An arginine in a loop gives this site its character: it puts a positive charge where an antibody can answer it with a negative one. The target is an ArsC family transcriptional regulator from Chlamydiia, and the sequence shown may be only one domain of it. The binder is an antibody Fv, with heavy chain HC and light chain LC. Every structure and every effect on binding described here was computed, and none was measured in a laboratory.

Target sequence: MKLYVYDKCSTCKKAISFLKRIECEVIIENIKKNPPTEDELFAMLTFFNGNKKKLINTSGLLYKELNLKEKIETMETKELISLLSKNGMLIKRPFLISQNRGLVGFKEEEWQQFFKPKLRP
Starting design: VH: QVQLVQSGAEVKKPGASVKVSCKASGYTFDDLLFHWVRQAPGQGLEYMGWINLDSGATNYAQKFQGRVTMTRDTSISTVYMEVRRLRSDDTAVYYCATNNPFITVWGQGTLVTVSS VL: DIVMTQSPSSLSASVGDRVTITCRASQNIHINLHWYQHEPGKAPKLLIYAVSHLKGGVTSRFSGSGSGTDFTLTISTLQPEDFATYYCLQEYNQILTFGGGTKVDIK

Structure prediction before any mutation:
């Protein structure tokens, strides 16, 4: 499992603290220096059923400069994914991904549900 | 590299059960799903369901609900798929596969023949 | 379970032809559609995932398009190694579903 974070991000710190409390080890990556690959971004997009807005950090300067609010729904998926893979600060963080699922952003309840094991006796 | 090795071919009579194993090696991932897919002679690929190796969680395609059981043994990195009340139309090659994050690694397949 | 209707079930084509294969889903699956190539005696091979993203190492002769319920796999210039059976696979639900397959025979 990989966790993409930015060191000055308070929600990323909350996610790291959560993982420590549950004793879950992950590979930590700097989202600015080593953004998620196109493959990882496509995977995350499928986990959220093509909802492009889920992947995007709408609070950032670059989001505003590129006028993405007006462009997201008409932009080709390949173009958006390429843009995100080259501009890690555009990507919603923390960005948690495994082989079969993932999460973006930190909400305690979502993270508790994500790590709750499904067991079958 | 991840490798999936399945148990050998089996011949069964109608009404019997079969249990196919799939052992994973060379992986370093947790939260790994194992998918089961079969192909009857002259037919297409048919999805059966999945099991999570770590949690033991399962989900079965509607056609197999009630006849198929998937289990795992984490100590030997192995999943099992059992089909009960076998019929002649259960004759197929059964595959296990893993996603990363999409299905890309497959076992060699296990031929199960159901005949009178 | 989601039904995937794939067409045609078989086709014959010559080396160099453009081949188009379609899948239709029984409900909106957004972009959760993948394409596999299956040769007899081999494991299925992932070609394209998320409708249009080419798996690494796969030749650019393959392309995919569509969204929602209607999806297309295209082979731009058919080669001898491309005769195989092709399957779409939906991964929108927890239970995946293959299309019925398209057998591509080379004349």
């Amino acid at each position: 499992m990989k966790l993409y974070v930015y060191d000055k991000c308070s929600t990323c710190k909350k996610a790291i603290s959560f993982l420590k409390r549950i004793e879950c080890e992950v590979i930590i990556e700097n989202i600015k220096k080593n953004p998620p690959t196109e493959d990882e971004l496509f995977a995350m997009l499928t986990f959220f059923n093509g909802n492009k807005k889920k992947l995007i950090n709408t609070s950032g300067l670059l989001y505003k400069e590129l006028n993405l609010k007006e462009k997201i729904e008409t932009m080709e998926t390949k173009e958006l994914i390429s843009l995100l893979s080259k501009n890690g600060m555009l990507i919603k963080r923390p960005f948690l991904i495994s082989q079969n699922r993932g999460l973006v952003g930190f909400k305690e309840e979502e993270w508790q549900q994500f790590f709750k094991p499904k067991l079958r006796p | 590299q991840v490798q999936l090795v399945q148990s050998g071919a089996e011949v069964k009579k109608p009404g019997a059960s079969v249990k196919v194993s799939c052992k994973a090696s060379g992986y370093t991932f947790d939260d790994l799903l194992f998918h089961w897919v079969r192909q009857a002679p002259g037919q297409g690929l048919e999805y059966m369901g999945w099991i999570n190796l770590d949690s033991g969680a399962t989900n079965y395609a509607q056609k197999f609900q009630g006849r198929v059981t998937m289990t795992r043994d984490t100590s030997i990195s192995t999943v099992y798929m059992e089909v009960r009340r076998l019929r002649s139309d259960d004759t197929a090659v059964y595959y296990c596969a893993t996603n990363n994050p999409f299905i890309t690694v497959w076992g060699q397949g296990t031929l199960v023949t159901v005949s009178s | 379970d989601i039904v995937m209707t794939q067409s045609p079930s078989s086709l014959s084509a010559s080396v160099g032809d453009r081949v188009t294969i379609t899948c239709r889903a029984s409900q909106n699956i957004h972009i959760n559609l993948h394409w596999y190539q299956h040769e007899p005696g081999k494991a299925p091979k992932l070609l394209i995932y998320a409708v249009s993203h080419l798996k690494g190492g796969v030749t650019s002769r393959f392309s995919g398009s569509g969204s929602g319920t209607d999806f297309t796999l295209t082979i731009s210039t058919l080669q001898p190694e491309d005769f195989a059976t092709y399957y779409c696979l939906q991964e929108y639900n927890q239970i995946l579903t293959f299309g019925g397959g398209t057998k591509v025979d080379i004349k």

Residues are numbered sequentially along each chain. The distinctive arginine is target R101, and HC D31, in the first heavy-chain loop (CDR-H1), forms a salt bridge with it. HC D31 also reaches M1, S98 and N100 of the target. Nearby, HC F29 and the CDR-H3 residues N99, N100 and P101 meet target Q99, while HC F102 rests against A43 and T46. The light chain covers the neighboring helix and loop: LC Y49 and H53 lie on F42, LC I31 touches L45, T46 and G50, and LC H30, N32 and Y92 gather around N49. The starting design is the first running best.

Begin with LC A50L, in CDR-L2. The alanine only grazes target F42 and T46. What happens when a larger greasy side chain takes its place?

Prediction: affinity is much lower, and the running best stays. The model finds no reliable pose for L50, so there are no contacts to read. The likely reason, an inference, is that the added bulk does not fit where alanine does.

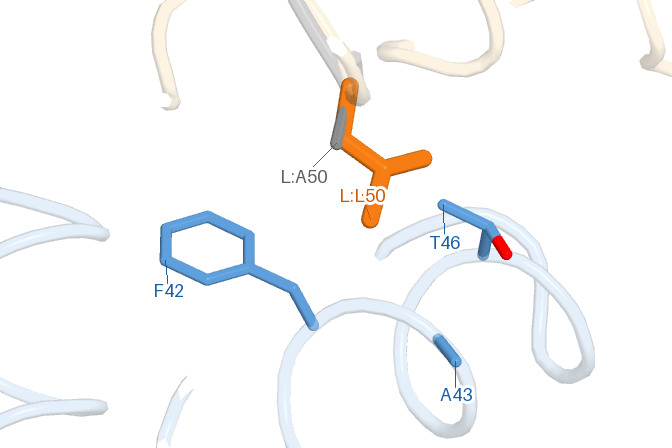
LC A50L, old side chain gray and new one orange, laid onto the earlier design's pose near target F42, A43 and T46 in blue. Here and below, any dashes link polar atoms that lie close in one sampled model; only those that persist from model to model count as bonds in the text.

Next comes LC N32S, in CDR-L1. The asparagine hydrogen-bonds to target N49. Can a shorter polar residue do the same job?

Prediction: the variant is inferior by the score, and the change is dropped. S32 makes only a light touch on T46, and the bond to N49 is gone. Serine is probably too short to keep that contact.

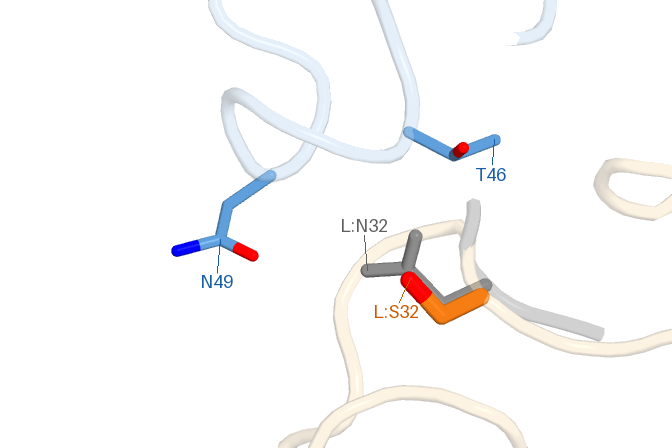
LC N32S beside target T46 and N49.

Now four changes arrive together: HC F29R and D30K in CDR-H1, HC A57T in CDR-H2, and LC A50T. F29 rests on target Q99; D30 lightly meets M1 and Q99, A57 meets K118, and A50 meets F42 and T46. How does the group fare?

Prediction: affinity is much lower, so the running best is unchanged. Again there is no trustworthy pose, and the contacts cannot explain the result. Adding positive charge near a site that contains R101 may contribute, but the four effects cannot be separated.

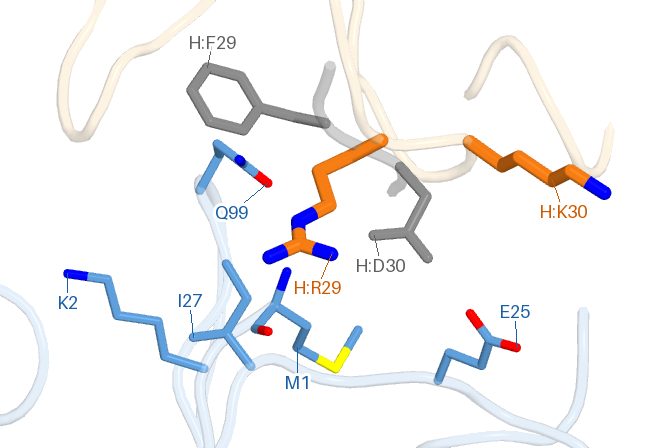
HC F29R and D30K laid onto the earlier design's pose, with target M1, K2, E25, I27 and Q99.

Consider LC Y92V, in CDR-L3. The tyrosine lies against target N49. What follows from swapping this large aromatic for a small aliphatic residue?

Prediction: affinity is higher, and this variant becomes the running best. V92 itself only brushes N49, but the side chain of LC N32 gains a hydrogen bond to the backbone of T46. That new polar contact may repay the lost aromatic one.

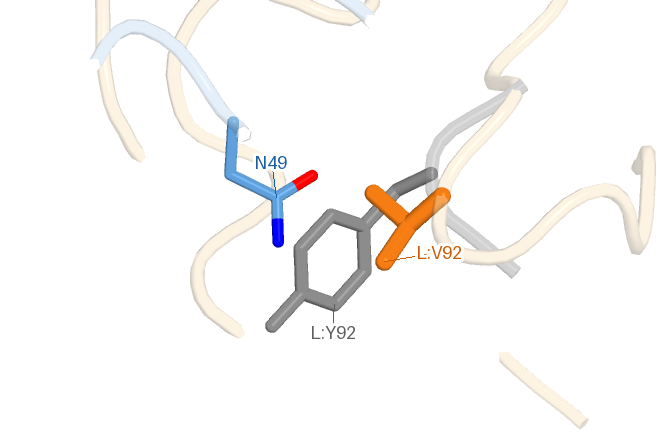
LC Y92V at target N49.

With V92 in place, try HC P101Y, in CDR-H3. The proline rests on target A43. Would a long aromatic side chain with a hydroxyl group change much?

Prediction: the variant is superior by the score and becomes the running best. Y101 hydrogen-bonds to E40 and spreads over E40, A43, I97, S98 and Q99, while its backbone pairs with that of Q99. The larger side chain, both aromatic and polar, plausibly suits this mixed surface.

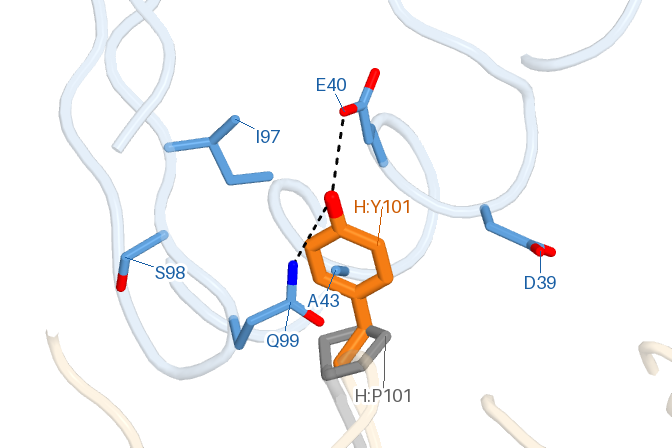
HC P101Y among target D39, E40, A43, I97, S98 and Q99.

HC N52Y moves to CDR-H2, where the asparagine just reaches target N100. Does a tyrosine make more of that neighbor?

Prediction: affinity is about the same, and the running best stays. Y52 does hydrogen-bond to N100, and HC N99 now rests on N100 too. But HC D31 loses a hydrogen bond to N100, LC Q94 loses one to the N100 backbone, and HC L32 leaves Q99. Gains and losses probably cancel.

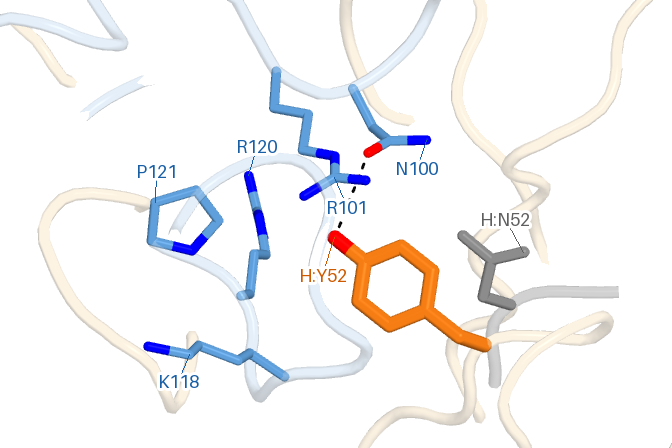
HC N52Y near target N100, R101, K118, R120 and P121.

Another group of four: HC L32I in CDR-H1, HC F102Y in CDR-H3, LC N32K in CDR-L1 and LC Y49L in the framework. L32 lies on target Q99, and F102 on A43 and T46. N32 bonds to N49 and the T46 backbone, and Y49 bonds to D39 while covering F42. What is the net effect?

Prediction: the variant is inferior by the score and is set aside. K32 keeps its bond to N49 and touches T46 and F47; Y102 bonds to T46 but shifts its packing to F42; I32 hardly reaches Q99. L49 still covers F42 but, having no polar group, cannot keep the bond to D39. HC Y101 also loses its bond to E40. These polar losses may matter, though no single change can be blamed.

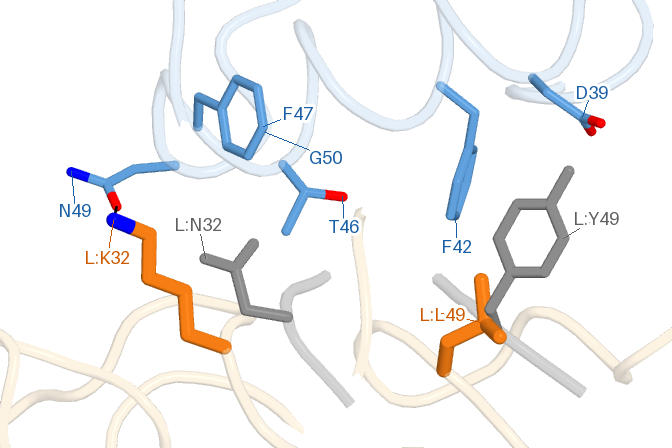
LC N32K and Y49L with target D39, F42, T46, F47, N49 and G50.

Return to LC position 50 with A50G. In the running best, the alanine rests on target F42. What if its small side chain is removed altogether?

Prediction: affinity is essentially unchanged, and A50 remains. G50 loses the packing on F42 and only skims T46. A methyl group is small, so its loss may cost little.

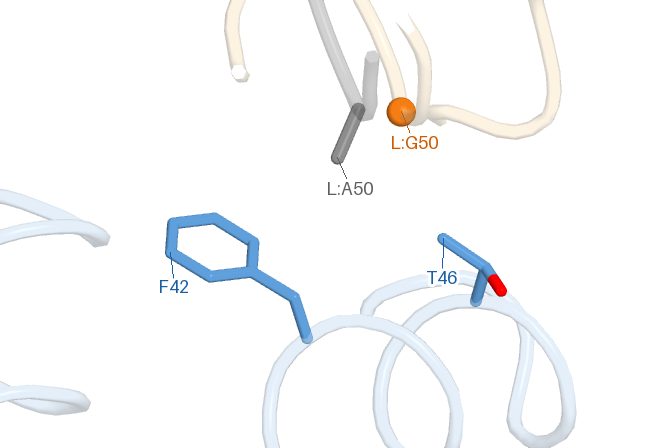
LC A50G next to target F42 and T46.

LC I31V trims a different greasy residue, in CDR-L1. The isoleucine contacts target L45, T46 and G50. Is the slightly smaller valine enough?

Prediction: the two score about level, so the change is not adopted. V31 keeps L45 but gives up T46 and G50. The surviving greasy contact with L45 may be what matters most here.

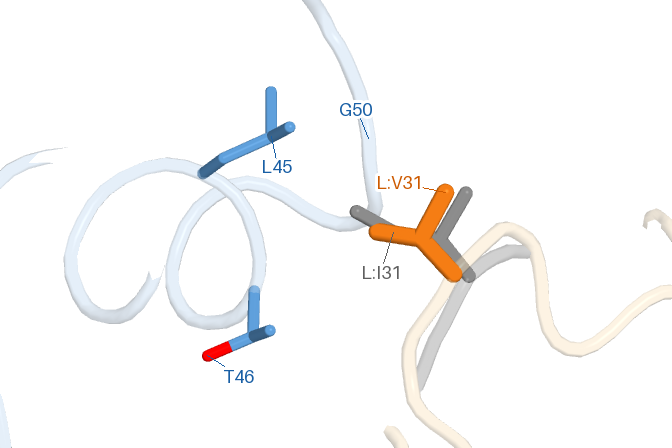
LC I31V against target L45, T46 and G50.

Four changes now combine: HC N52Y, HC T104D in CDR-H3, LC A50G and LC H53R in CDR-L2. N52 skims target N100, T104 has no lasting target contact, and A50 and H53 both rest on F42. Does the set add up to anything?

Prediction: affinity is higher, and all four changes enter the running best. R53 covers E38 and F42 and forms salt bridges with E38 and D39. Y52 bonds to N100 and rests on it, as does HC N99; G50 grazes F42 and T46; D104 still touches nothing. The losses at HC D31, HC L32 and LC Q94 seen with N52Y recur. N52Y and A50G were each neutral alone, so the new charge pairing is a reasonable suspect, but H53R was never tested by itself.

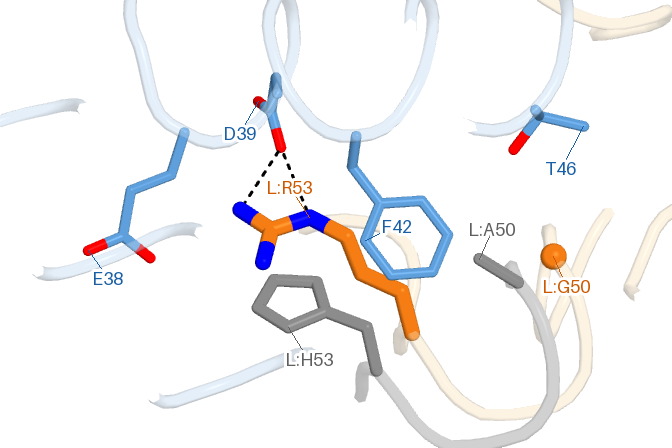
LC H53R and A50G with target E38, D39, F42 and T46.

HC F29L revisits CDR-H1, where the phenylalanine lies on target Q99. Does this spot need an aromatic ring?

Prediction: there is no real difference, and F29 stays. L29 has no steady contact with the target, so the packing on Q99 appears to contribute little.

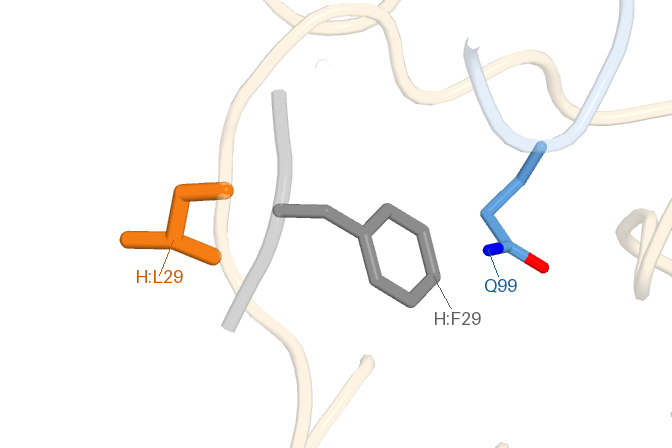
HC F29L at target Q99.

Take HC T58M in CDR-H2, HC N100M in CDR-H3, LC H30Y in CDR-L1 and LC L96F in CDR-L3 as one variant. T58 and L96 have no steady target contact, N100 brushes Q99, and H30 rests on N49. What do four larger side chains do together?

Prediction: affinity is much lower, and the running best holds. M58 just meets R120, M100 and Y30 keep the old contacts, and F96 has none. Yet the whole pose shifts: HC L33 and Y52 gain contacts with Q99 and N100, while HC D31 loses M1 and S98. That loss may be part of the cost, but the responsible change is unknown.

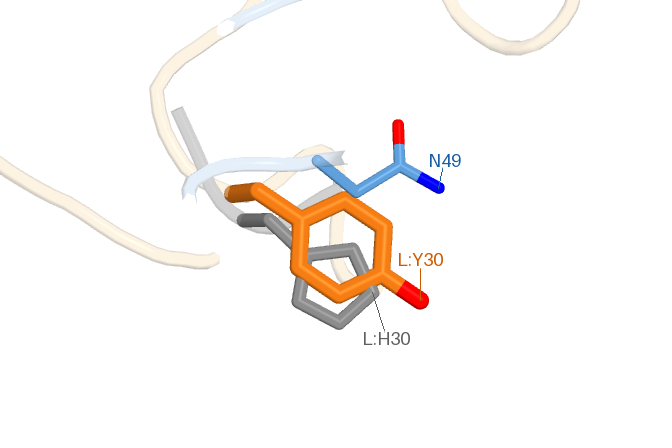
LC H30Y beside target N49.

Another set joins HC T58W and N59I in CDR-H2, HC N99K in CDR-H3 and LC E91D in CDR-L3. Only N99 has a steady contact, resting on target N100. Can the group improve on that?

Prediction: the variant is inferior by the score and is not kept. K99 still rests on N100, and the other three still touch nothing. HC D30 and D54 gain salt bridges with K118, and HC D31 gains a bond to N100. Against that, HC D30 loses the M1 backbone, LC N32 loses N49, and LC R53 no longer covers E38. Those losses may outweigh the gains; the effects cannot be divided among the changes.

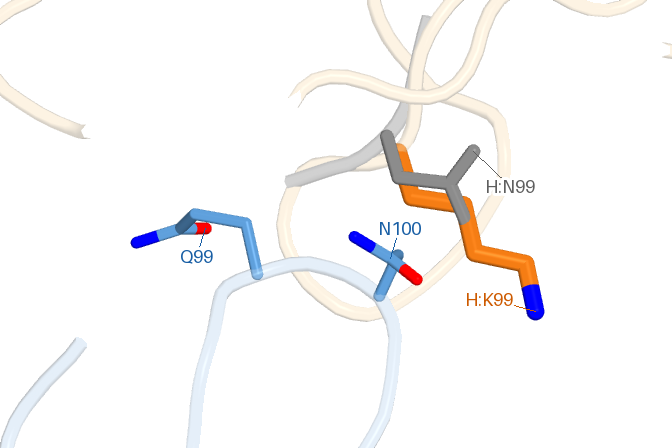
HC N99K near target Q99 and N100.

Finally for position 58, HC T58I stands alone. The threonine has no steady target contact. Does a greasier residue find one?

Prediction: affinity is about the same, and T58 is retained. I58 makes no steady contact either, which fits the flat result.

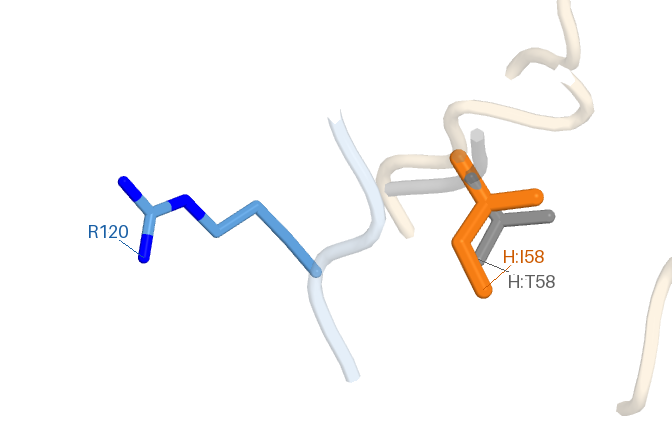
HC T58I with target R120.

The overall best is therefore the variant carrying HC N52Y, P101Y and T104D with LC A50G, H53R and Y92V. Its predicted affinity is much higher than that of the starting design.

Final design: VH: QVQLVQSGAEVKKPGASVKVSCKASGYTFDDLLFHWVRQAPGQGLEYMGWIYLDSGATNYAQKFQGRVTMTRDTSISTVYMEVRRLRSDDTAVYYCATNNYFIDVWGQGTLVTVSS VL: DIVMTQSPSSLSASVGDRVTITCRASQNIHINLHWYQHEPGKAPKLLIYGVSRLKGGVTSRFSGSGSGTDFTLTISTLQPEDFATYYCLQEVNQILTFGGGTKVDIK

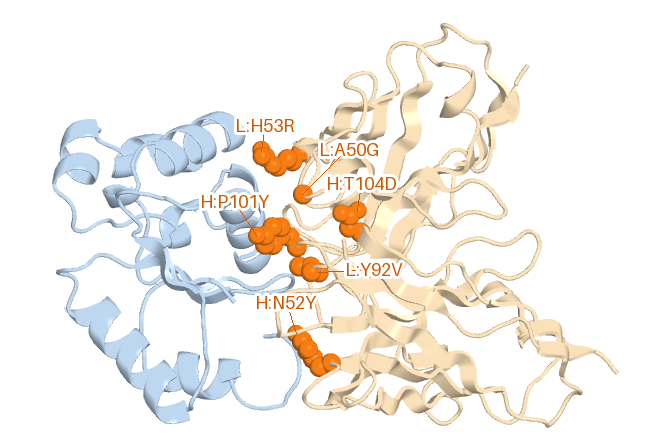
The whole final complex, target pale blue and binder pale orange, with side chains that differ from the start as orange spheres.

What does this target want from a binder? The predictions favor a broad aromatic residue with a polar tip at HC 101, which can cover A43, I97 and Q99 while bonding to E40. At LC 53, the acidic pair E38 and D39 invites a positive side chain, though that benefit was seen only in combination. HC D31 supplies the negative charge for R101; it was never changed, so its importance is inferred from its contacts.

LC 32 favors asparagine, which reaches both N49 and the T46 backbone: serine alone was worse, and lysine was worse in company. LC Y49 joins F42 and D39, but its replacement was tested only within a group. LC 31 needs a greasy residue, and valine serves about as well as isoleucine.

Keep LC 50 small. Glycine was tolerated, leucine was not, and threonine failed only as part of a group. At LC 92, valine beat tyrosine, so more contact is not always better. HC 29 tolerates leucine, while HC 52 accepts tyrosine without clear gain on its own. Be wary of adding positive charge in CDR-H1 or bulk at several loop positions at once, since both kinds of group scored badly, even though no single change in them can be held responsible.